Target, a RelE/ParE family toxin from a type II toxin-antitoxin system of Myxococcota (possibly one domain of the full protein): MIVRFAPEARDAIREKRAWWENNRDKASSLFRDELREVVIKLRRAPREGQRYAVETGELVWRLLMPKTRTHVYYRIDAAGDVDVVTVWNAQGGTAPDFSP

Starting binder, a nanobody (VHH) of 124 residues: DVQLVESGGGLVQPGGSLRLSCAYSGSLSDMAYMDWYRQAPGKERELVAGISRYAGSRADSTNYADSVKGRFTISRDSAKNTVYLQMNSLKPEDTAVYYCNADMFIGEIYQFYWGQGTQVTVSS

Backbone model:
């Protein structure tokens, strides 16, 4: 099962990893470690995530990275492959805009 | 695929220095995240130092565990496909197997790789 990351998701991951590495010396690897766990989960069992319905007619899913308080938003295509749309702060009370 | 090979470990007296090398092969993105971890006997593996560069960034970003700040320096020589860990003022508590690790996007795919480890022993 292939897991692909959109450009926005890759940029967001760079920024969050840099923040954790530069701001949390005792927990600097925490974001990277949770990202590895999420990637493994998405490769193995993407449908164990939370369904997050949106207006576009496609189901969006999300997984929580609980220690770094980050949601990973993704779609599952017809082949069963995963497209990660973005990562997003779970504590802010906001959700990403999935508009093109 | 990326392969990682650590070298430079050994036996050293307290206060001494060692330089670890992590040679990597295969294709790397300009976004490679490379880290050193260590695992002492009876302990969990812990991050020691990391180095990364983002597309469009002018310089590498580095980070260190509190226990090694000021004593260890991570650096990268992209021309030699190698990441270094310069370890100065070594202490017995630095005794561990040191592992090189890399996370990177290869295109749209997130990949993560581990080396086999190199032993560092600091004792009188």
């Amino acid at each position: 099962m292939i897991v692909r990351f959109a450009p926005e998701a890759r940029d967001a991951i760079r920024e969050k990893r840099a923040w954790w590495e530069n701001n949390r010396d005792k927990a600097s690897s925490l974001f990277r470690d949770e990202l590895r766990e999420v990637v493994i989960k998405l490769r193995r069992a993407p449908r164990e995530g939370q369904r997050y319905a949106v207006e576009t007619g496609e189901l969006v899913w999300r997984l929580l990275m609980p220690k770094t308080r980050t949601h990973v938003y993704y779609r599952i295509d017809a082949a069963g492959d995963v497209d990660v749309v973005t990562v997003w702060n779970a504590q802010g009370g906001t959700a990403p805009d999935f508009s093109p | 695929d990326v392969q990682l090979v650590e070298s430079g470990g050994g036996l050293v007296q307290p206060g001494g220095s060692l330089r670890l090398s992590c040679a990597y092969s295969g294709s790397l993105s300009d976004m490679a995240y490379m880290d050193w971890y260590r695992q002492a006997p009876g302990k969990e593996r812990e991050l020691v130092a990391g180095i990364s560069r983002y597309a469009g960034s002018r310089a590498d970003s580095t980070n260190y565990a509190d226990s090694v700040k000021g004593r260890f320096t991570i650096s990268r020589d992209s021309a030699k496909n190698t990441v270094y860990l310069q370890m100065n003022s070594l202490k017995p508590e630095d005794t561990a197997v040191y592992y090189c690790n890399a996370d990177m996007f290869i295109g749209e795919i997130y990949q993560f790789y581990w080396g086999q480890g190199t032993q560092v022993t600091v004792s009188s």

Residue numbers run sequentially along each chain shown, so the binder's do not follow an antibody numbering scheme. All structures here are computed models, and the effect of each change is likewise calculated from interface scores, not measured in an experiment.

The binder sits on a largely helical face of the toxin. This face is rich in arginine: R10, R14, R17, R32, R36 and R43 lie on helices, with R4 on a neighboring strand. Between the charges is a greasy patch formed by F5, I13, L35, V39 and I40. Acidic residues are fewer, chiefly E21, D25 and D33. In the starting model, CDR3 of the binder covers the greasy patch and reaches R4, R32 and R36, while CDR1 and CDR2 lie over R14, R17, A18 and R32. Each variant below is made on the running best, which at first is the starting binder.

## D35Y

D35 is in the binder's CDR1, where it forms a salt bridge with the target's R32. The change replaces a short acid with a large, neutral aromatic residue.

The variant is computed to be neutral, and the running best keeps D35. Y35 lies against E21 and R32 and hydrogen-bonds to E21, while Y110 of the binder gains a hydrogen bond to R17. These new contacts probably make up for the lost charge pairing.

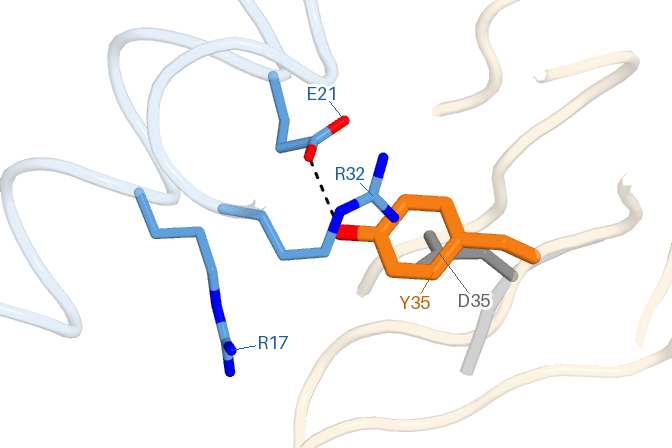
Close-up of D35Y, with the old side chain in gray, the new one in orange and the target's R17, E21 and R32 in blue. Each close-up shows one of several predicted models, with close polar atoms joined by dashes; a bond that most other predictions lack is treated as absent in the text.

## D103I

D103, in CDR3, makes salt bridges with the target's R32 and R36 and also rests against R32. Isoleucine is similar in bulk but carries no charge.

This change is computed to be unfavorable and is dropped. I103 has only marginal contact with R36. Elsewhere in the binder, S61 gains a hydrogen bond to E21 and N63 one to R32, but they do not rescue the variant. The likely reason is charge: a greasy side chain cannot pair with arginines.

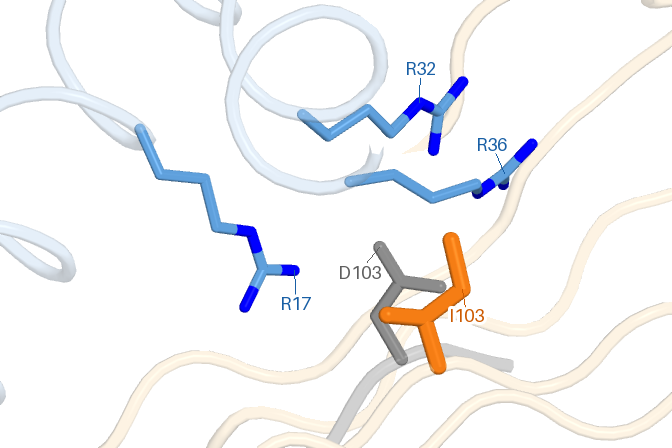
Close-up of D103I, with the target's R17, R32 and R36.

## Y110N

Y110 is a CDR3 residue whose ring lies on the target's F5, L35 and V39, while its backbone hydrogen-bonds to R43. Asparagine is smaller and polar, and has no ring.

The variant is computed to be strongly unfavorable, so Y110 stays. The model no longer places the binder on the toxin with any confidence, which leaves no new contacts to read. A small polar side chain is probably a poor substitute for an aromatic ring on this greasy surface.

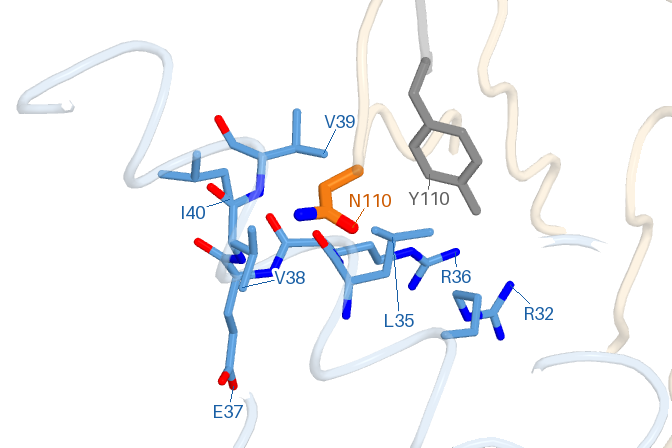
Close-up of Y110N, the variant laid onto the earlier design's pose, with the target's R32, L35, R36, E37, V38, V39 and I40.

## F105E

F105, also in CDR3, packs against the target's F5, R10 and I13. The change puts a negatively charged side chain in place of the phenyl ring.

It is computed to be strongly unfavorable, and F105 is retained. Again the predicted placement is too uncertain to interpret in detail. Although R10 is close by, a charged group is probably unwelcome where F5 and I13 offer a greasy surface.

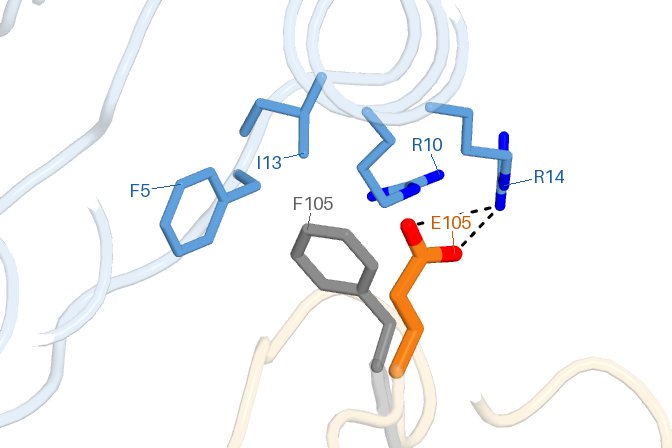
Close-up of F105E, with the target's F5, R10, I13 and R14.

## F105Q

The same position, with the same contacts to the target's F5, R10 and I13, now receives glutamine. This side chain is close to glutamate in size but neutral.

Strongly unfavorable is the computed result here too, and the running best is unchanged. No reliable pose emerges. Since a neutral polar residue fares as badly as a charged one, the problem is probably the loss of the greasy ring rather than the charge alone.

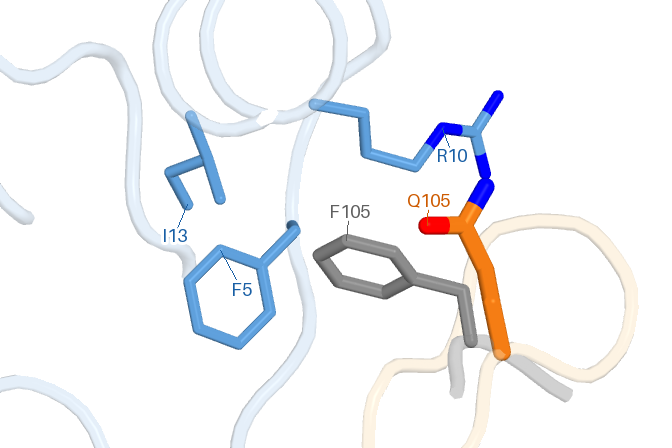
Close-up of F105Q, with the target's F5, R10 and I13.

## Y54I

Y54 is in CDR2 and lies against the target's R14 and A18. Isoleucine keeps a greasy character but is smaller and lacks both the ring and the hydroxyl.

The change is computed to be neutral and is not carried forward. I54 makes no lasting contact with the toxin, probably because it is smaller. That the loss costs nothing suggests Y54 contributes little in this version of the binder.

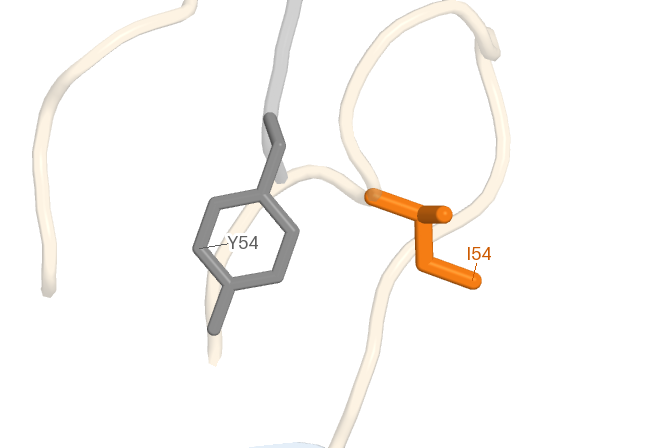
Close-up of Y54I, the old binder laid onto the new pose, with no target residue close enough to be drawn.

## Y33K

Y33, in CDR1, rests on the target's R17. Lysine swaps the ring for a long, flexible chain with a positive charge at its end.

As computed, this variant is neutral, and Y33 remains in the running best. K33 still lies against R17. Two positive charges near each other would be expected to repel, and the contacts do not show what offsets this.

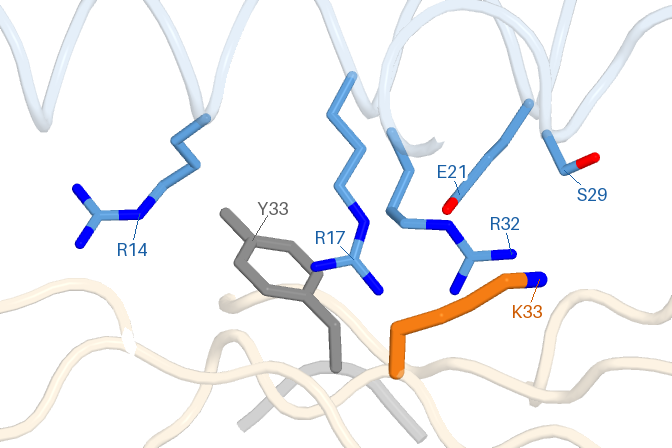
Close-up of Y33K, with the target's R14, R17, E21, S29 and R32.

## A55P

A55 is a small CDR2 residue at the edge of the interface, just grazing the target's R14. Proline is slightly larger and restricts the backbone.

The variant is computed to be favorable. It becomes the running best, and P55 is carried forward. P55 itself has no stable contact with the toxin, so the contacts do not explain the gain; a stiffer loop is one possibility.

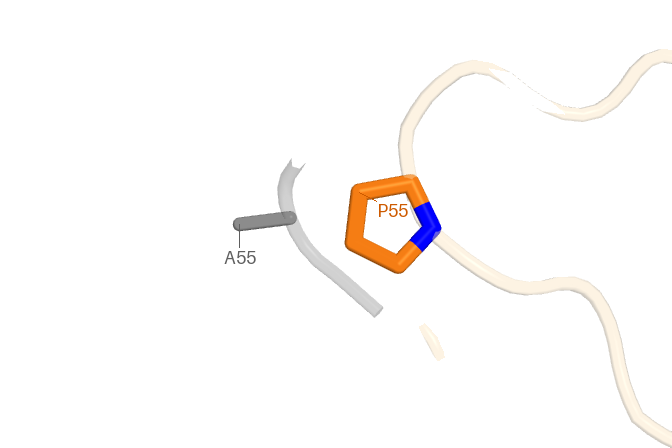
Close-up of A55P, with no target residue close enough to be drawn.

## N101W

In the running best, the CDR3 residue N101 hydrogen-bonds to the target's R36. Tryptophan is far larger and mostly greasy.

This is computed to be unfavorable, and N101 stays. W101 packs against R32 and R36, but its surroundings change: D103 exchanges its salt bridge with R36 for one with R17, and E108 loses its salt bridge with R4. The bulky ring probably disturbs the charge pairing around it.

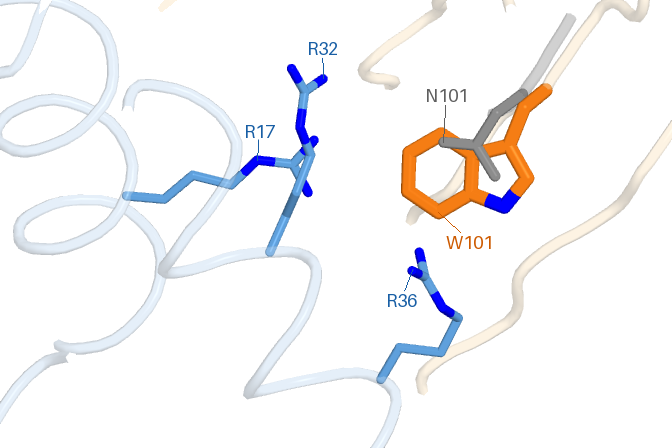
Close-up of N101W, with the target's R17, R32 and R36.

## E108S

E108 sits in CDR3 beside the target's R4, which it touches and pairs with in a salt bridge. Its backbone also hydrogen-bonds to the backbone of F5. Serine is shorter and uncharged.

The computed effect is neutral, and E108 is kept. S108 still touches R4 and keeps the backbone pairing with F5, while P55 now rests on R14. The salt bridge with R4 is apparently not essential as long as a small polar side chain remains.

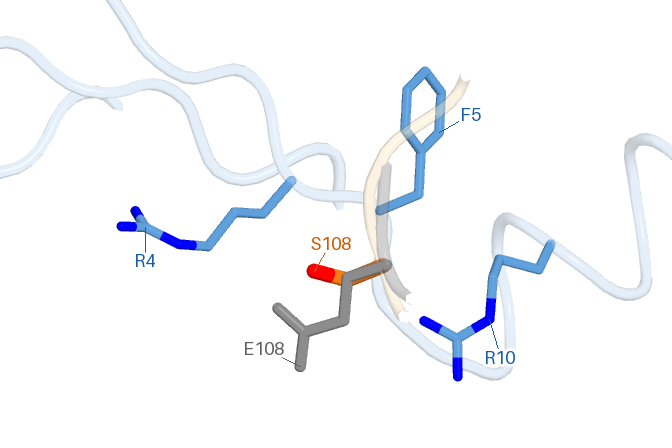
Close-up of E108S, with the target's R4, F5 and R10.

## M31V

M31, in CDR1, lies against the target's R14. Valine is also greasy, but shorter.

The variant is computed to be neutral and is not adopted. V31 has no lasting contact with the toxin, probably because it is too short to reach R14. D35 meanwhile comes to rest on R32, which may help to balance the loss.

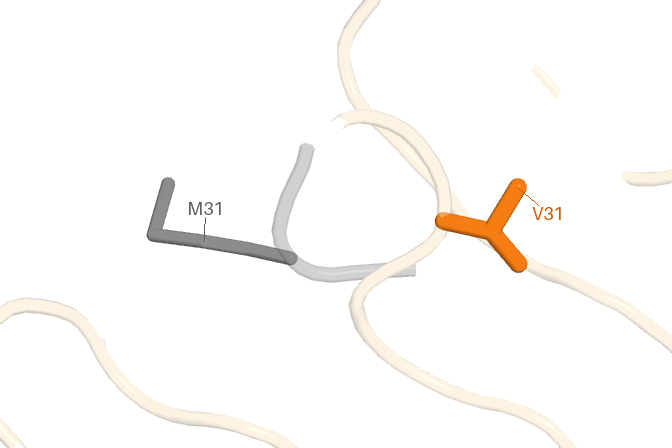
Close-up of M31V, the old binder laid onto the new pose, with no target residue close enough to be drawn.

## Y33V

In the running best, Y33 lies against both R17 and E21 of the target. Valine removes the ring and much of the bulk.

This change, too, is computed to be neutral, and Y33 stays. V33 rests on R17 and R32 in place of R17 and E21. A small greasy residue seems to be tolerated here, probably because it still covers part of the arginine surface.

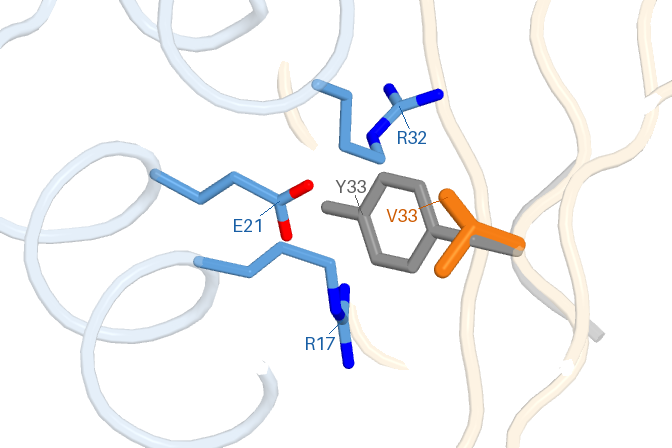
Close-up of Y33V, with the target's R17, E21 and R32.

## D103W

D103 pairs with the target's R36 through a salt bridge in the running best. Tryptophan removes the negative charge and adds a great deal of bulk.

It is computed to be strongly unfavorable, and D103 is retained. The binder's placement is no longer predicted with confidence. Loss of the acid among arginines is a likely cause, as for isoleucine at this position, and the extra size may add to it.

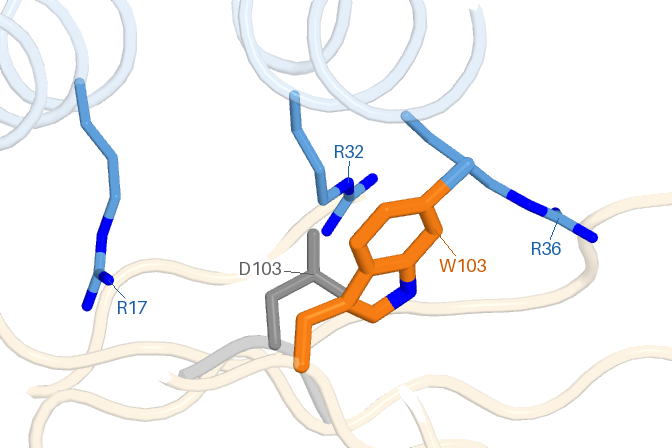
Close-up of D103W, with the target's R17, R32 and R36.

## E108G

E108 again touches R4 of the target, forms a salt bridge with it and pairs through its backbone with F5. Glycine removes the whole side chain.

The computed effect is strongly unfavorable, and the change is dropped. The backbone pairing with F5 survives, but contact with R4 is gone, and I109 also leaves R4. Y37 loses its hydrogen bond to D33 and N63 its bond to S28, while D35 ends up near the like-charged E21. D103 does gain a salt bridge with R17. With no side chain at 108, R4 is probably left uncovered.

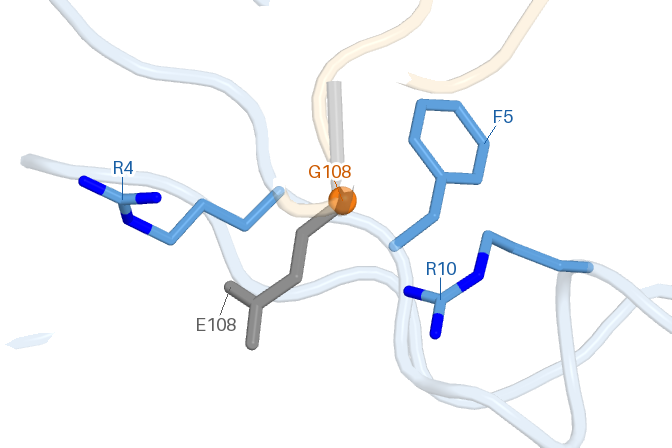
Close-up of E108G, with the target's R4, F5 and R10.

## Y33W

Y33 is changed once more, from its position against the target's R17 and E21. Tryptophan keeps the aromatic character and offers a larger surface.

The variant is computed to be strongly favorable. It is the new running best, so W33 joins P55. W33 packs on R14 and R17, D35 and L47 rest on R32, and D103 gains a salt bridge with R17. N63 loses its hydrogen bond to S28, and E108 its salt bridge with R4. A broad aromatic surface probably suits the positively charged arginines.

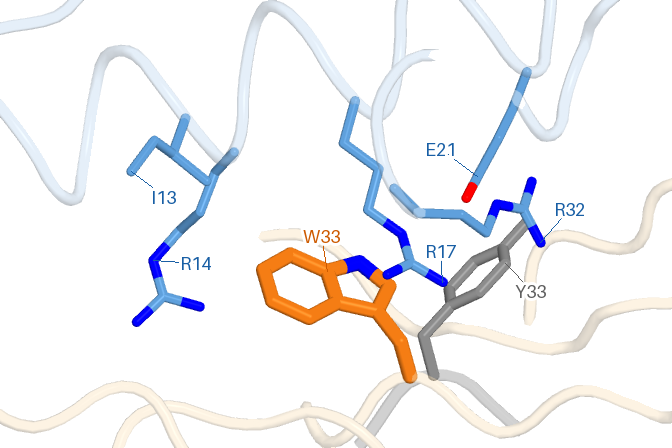
Close-up of Y33W, with the target's I13, R14, R17, E21 and R32.

## S52T

S52, in CDR2, only just meets the target's E21. Threonine keeps the hydroxyl and adds a methyl group.

Small as it is, the change is computed to be unfavorable, and S52 stays. T52 has no steady contact with the toxin, while E108 regains its salt bridge with R4. These contacts do not account for the result.

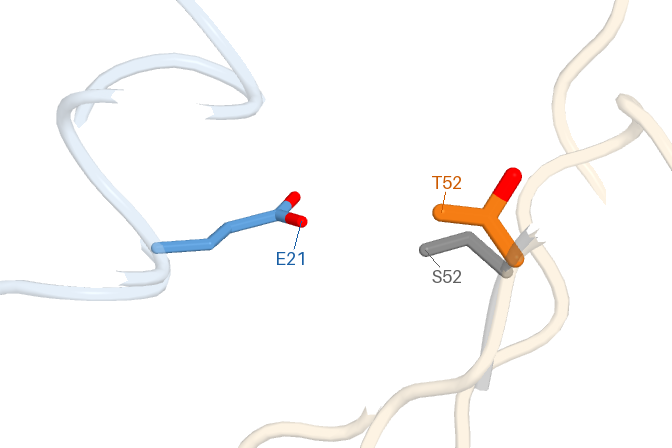
Close-up of S52T, with the target's E21.

## F112W

F112 is a CDR3 residue packed on the target's R36, V39 and I40. The change enlarges one aromatic side chain into another.

It is computed to be unfavorable, so F112 is kept. W112 touches the same three residues, and D103 now rests on R32, but D35 and L47 lose their packing there. The larger ring is probably a tighter fit that shifts its neighbors.

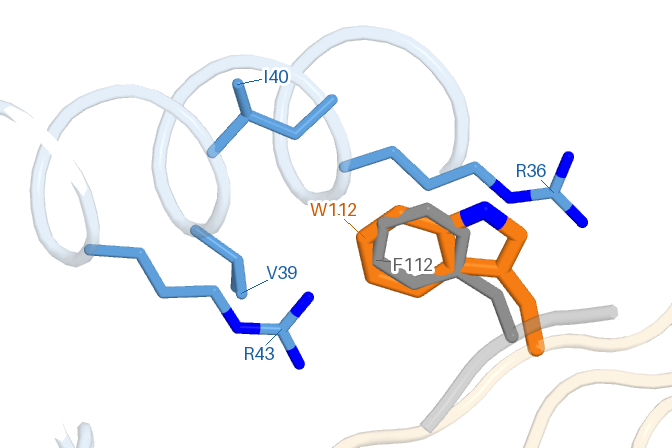
Close-up of F112W, with the target's R36, V39, I40 and R43.

## Y54V

In the running best, Y54 packs on the target's A18 and hydrogen-bonds to E21. Valine can do neither job as fully, being small and without a polar group.

The variant is computed to be unfavorable and is not carried forward. V54 has no stable contact with the toxin, although E108 recovers its salt bridge with R4. The lost hydrogen bond to E21 is a likely reason.

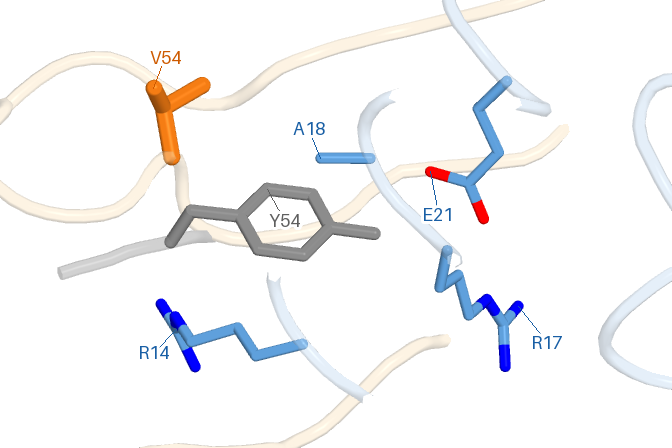
Close-up of Y54V, with the target's R14, R17, A18 and E21.

## G107Y

G107, in CDR3, comes only just within reach of the target's R10. Tyrosine adds a large aromatic side chain where there was none.

This is computed to be unfavorable, and G107 remains. Y107 gets no closer to R10 than glycine does, so the added bulk earns no new contact. The contacts give no clear reason for the loss.

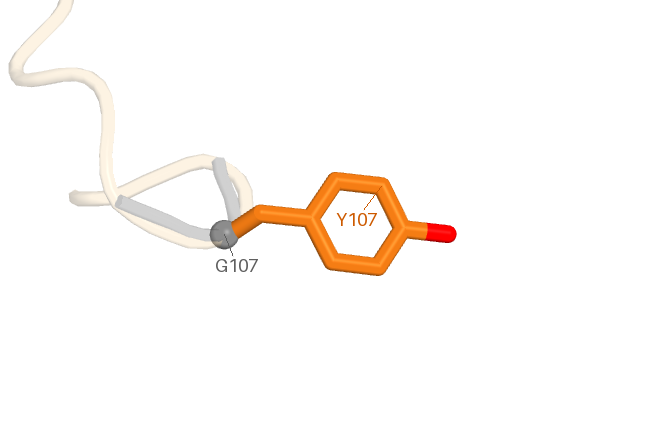
Close-up of G107Y, with no target residue close enough to be drawn.

## The final design

The overall best is the starting binder with Y33W/A55P, computed to be strongly favorable relative to the start: DVQLVESGGGLVQPGGSLRLSCAYSGSLSDMAWMDWYRQAPGKERELVAGISRYPGSRADSTNYADSVKGRFTISRDSAKNTVYLQMNSLKPEDTAVYYCNADMFIGEIYQFYWGQGTQVTVSS

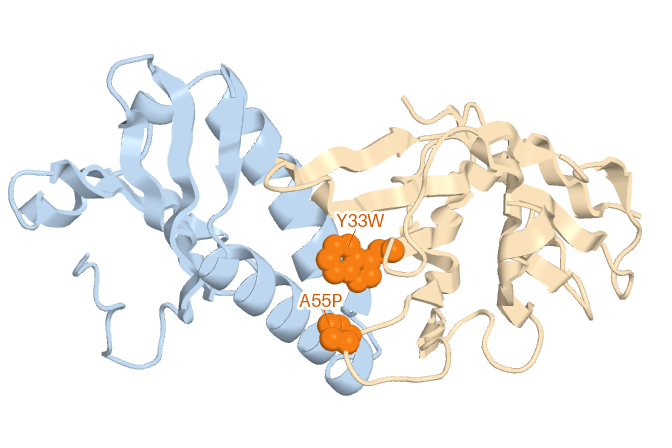
The whole final complex, with the target in pale blue, the binder in pale orange and the side chains that differ from the start as orange spheres.

## What this target wants from a binder

The predictions favor greasy aromatic residues in CDR3 over the patch formed by F5, I13, L35, V39 and I40. F105 and Y110 appear to carry much of this contact: polar replacements at either one cost the model its confident pose. At 112, phenylalanine is preferred to the larger tryptophan.

Around the arginines, the predictions favor an acid at 103, where both uncharged replacements do worse. An acid is less critical at 35, since tyrosine is neutral there, at least in the starting binder. At 108, serine can stand in for glutamate but glycine cannot, so some side chain beside R4 seems to matter more than the salt bridge.

Position 33 favors a broad aromatic residue over R14 and R17. Tryptophan is the clear gain, while lysine and valine merely match tyrosine. Position 54 depends on its surroundings: isoleucine is neutral in the starting binder, but valine is unfavorable once W33 and P55 are present. As both the residue and the background differ, the cause remains open. Proline at 55 is favored without a contact to explain it.

The things to avoid are polar groups on the greasy patch, loss of the acid at 103, and added bulk at 101 or 107. Even a methyl group at 52 is predicted to cost something. Whether any of these designs binds the real toxin remains unknown.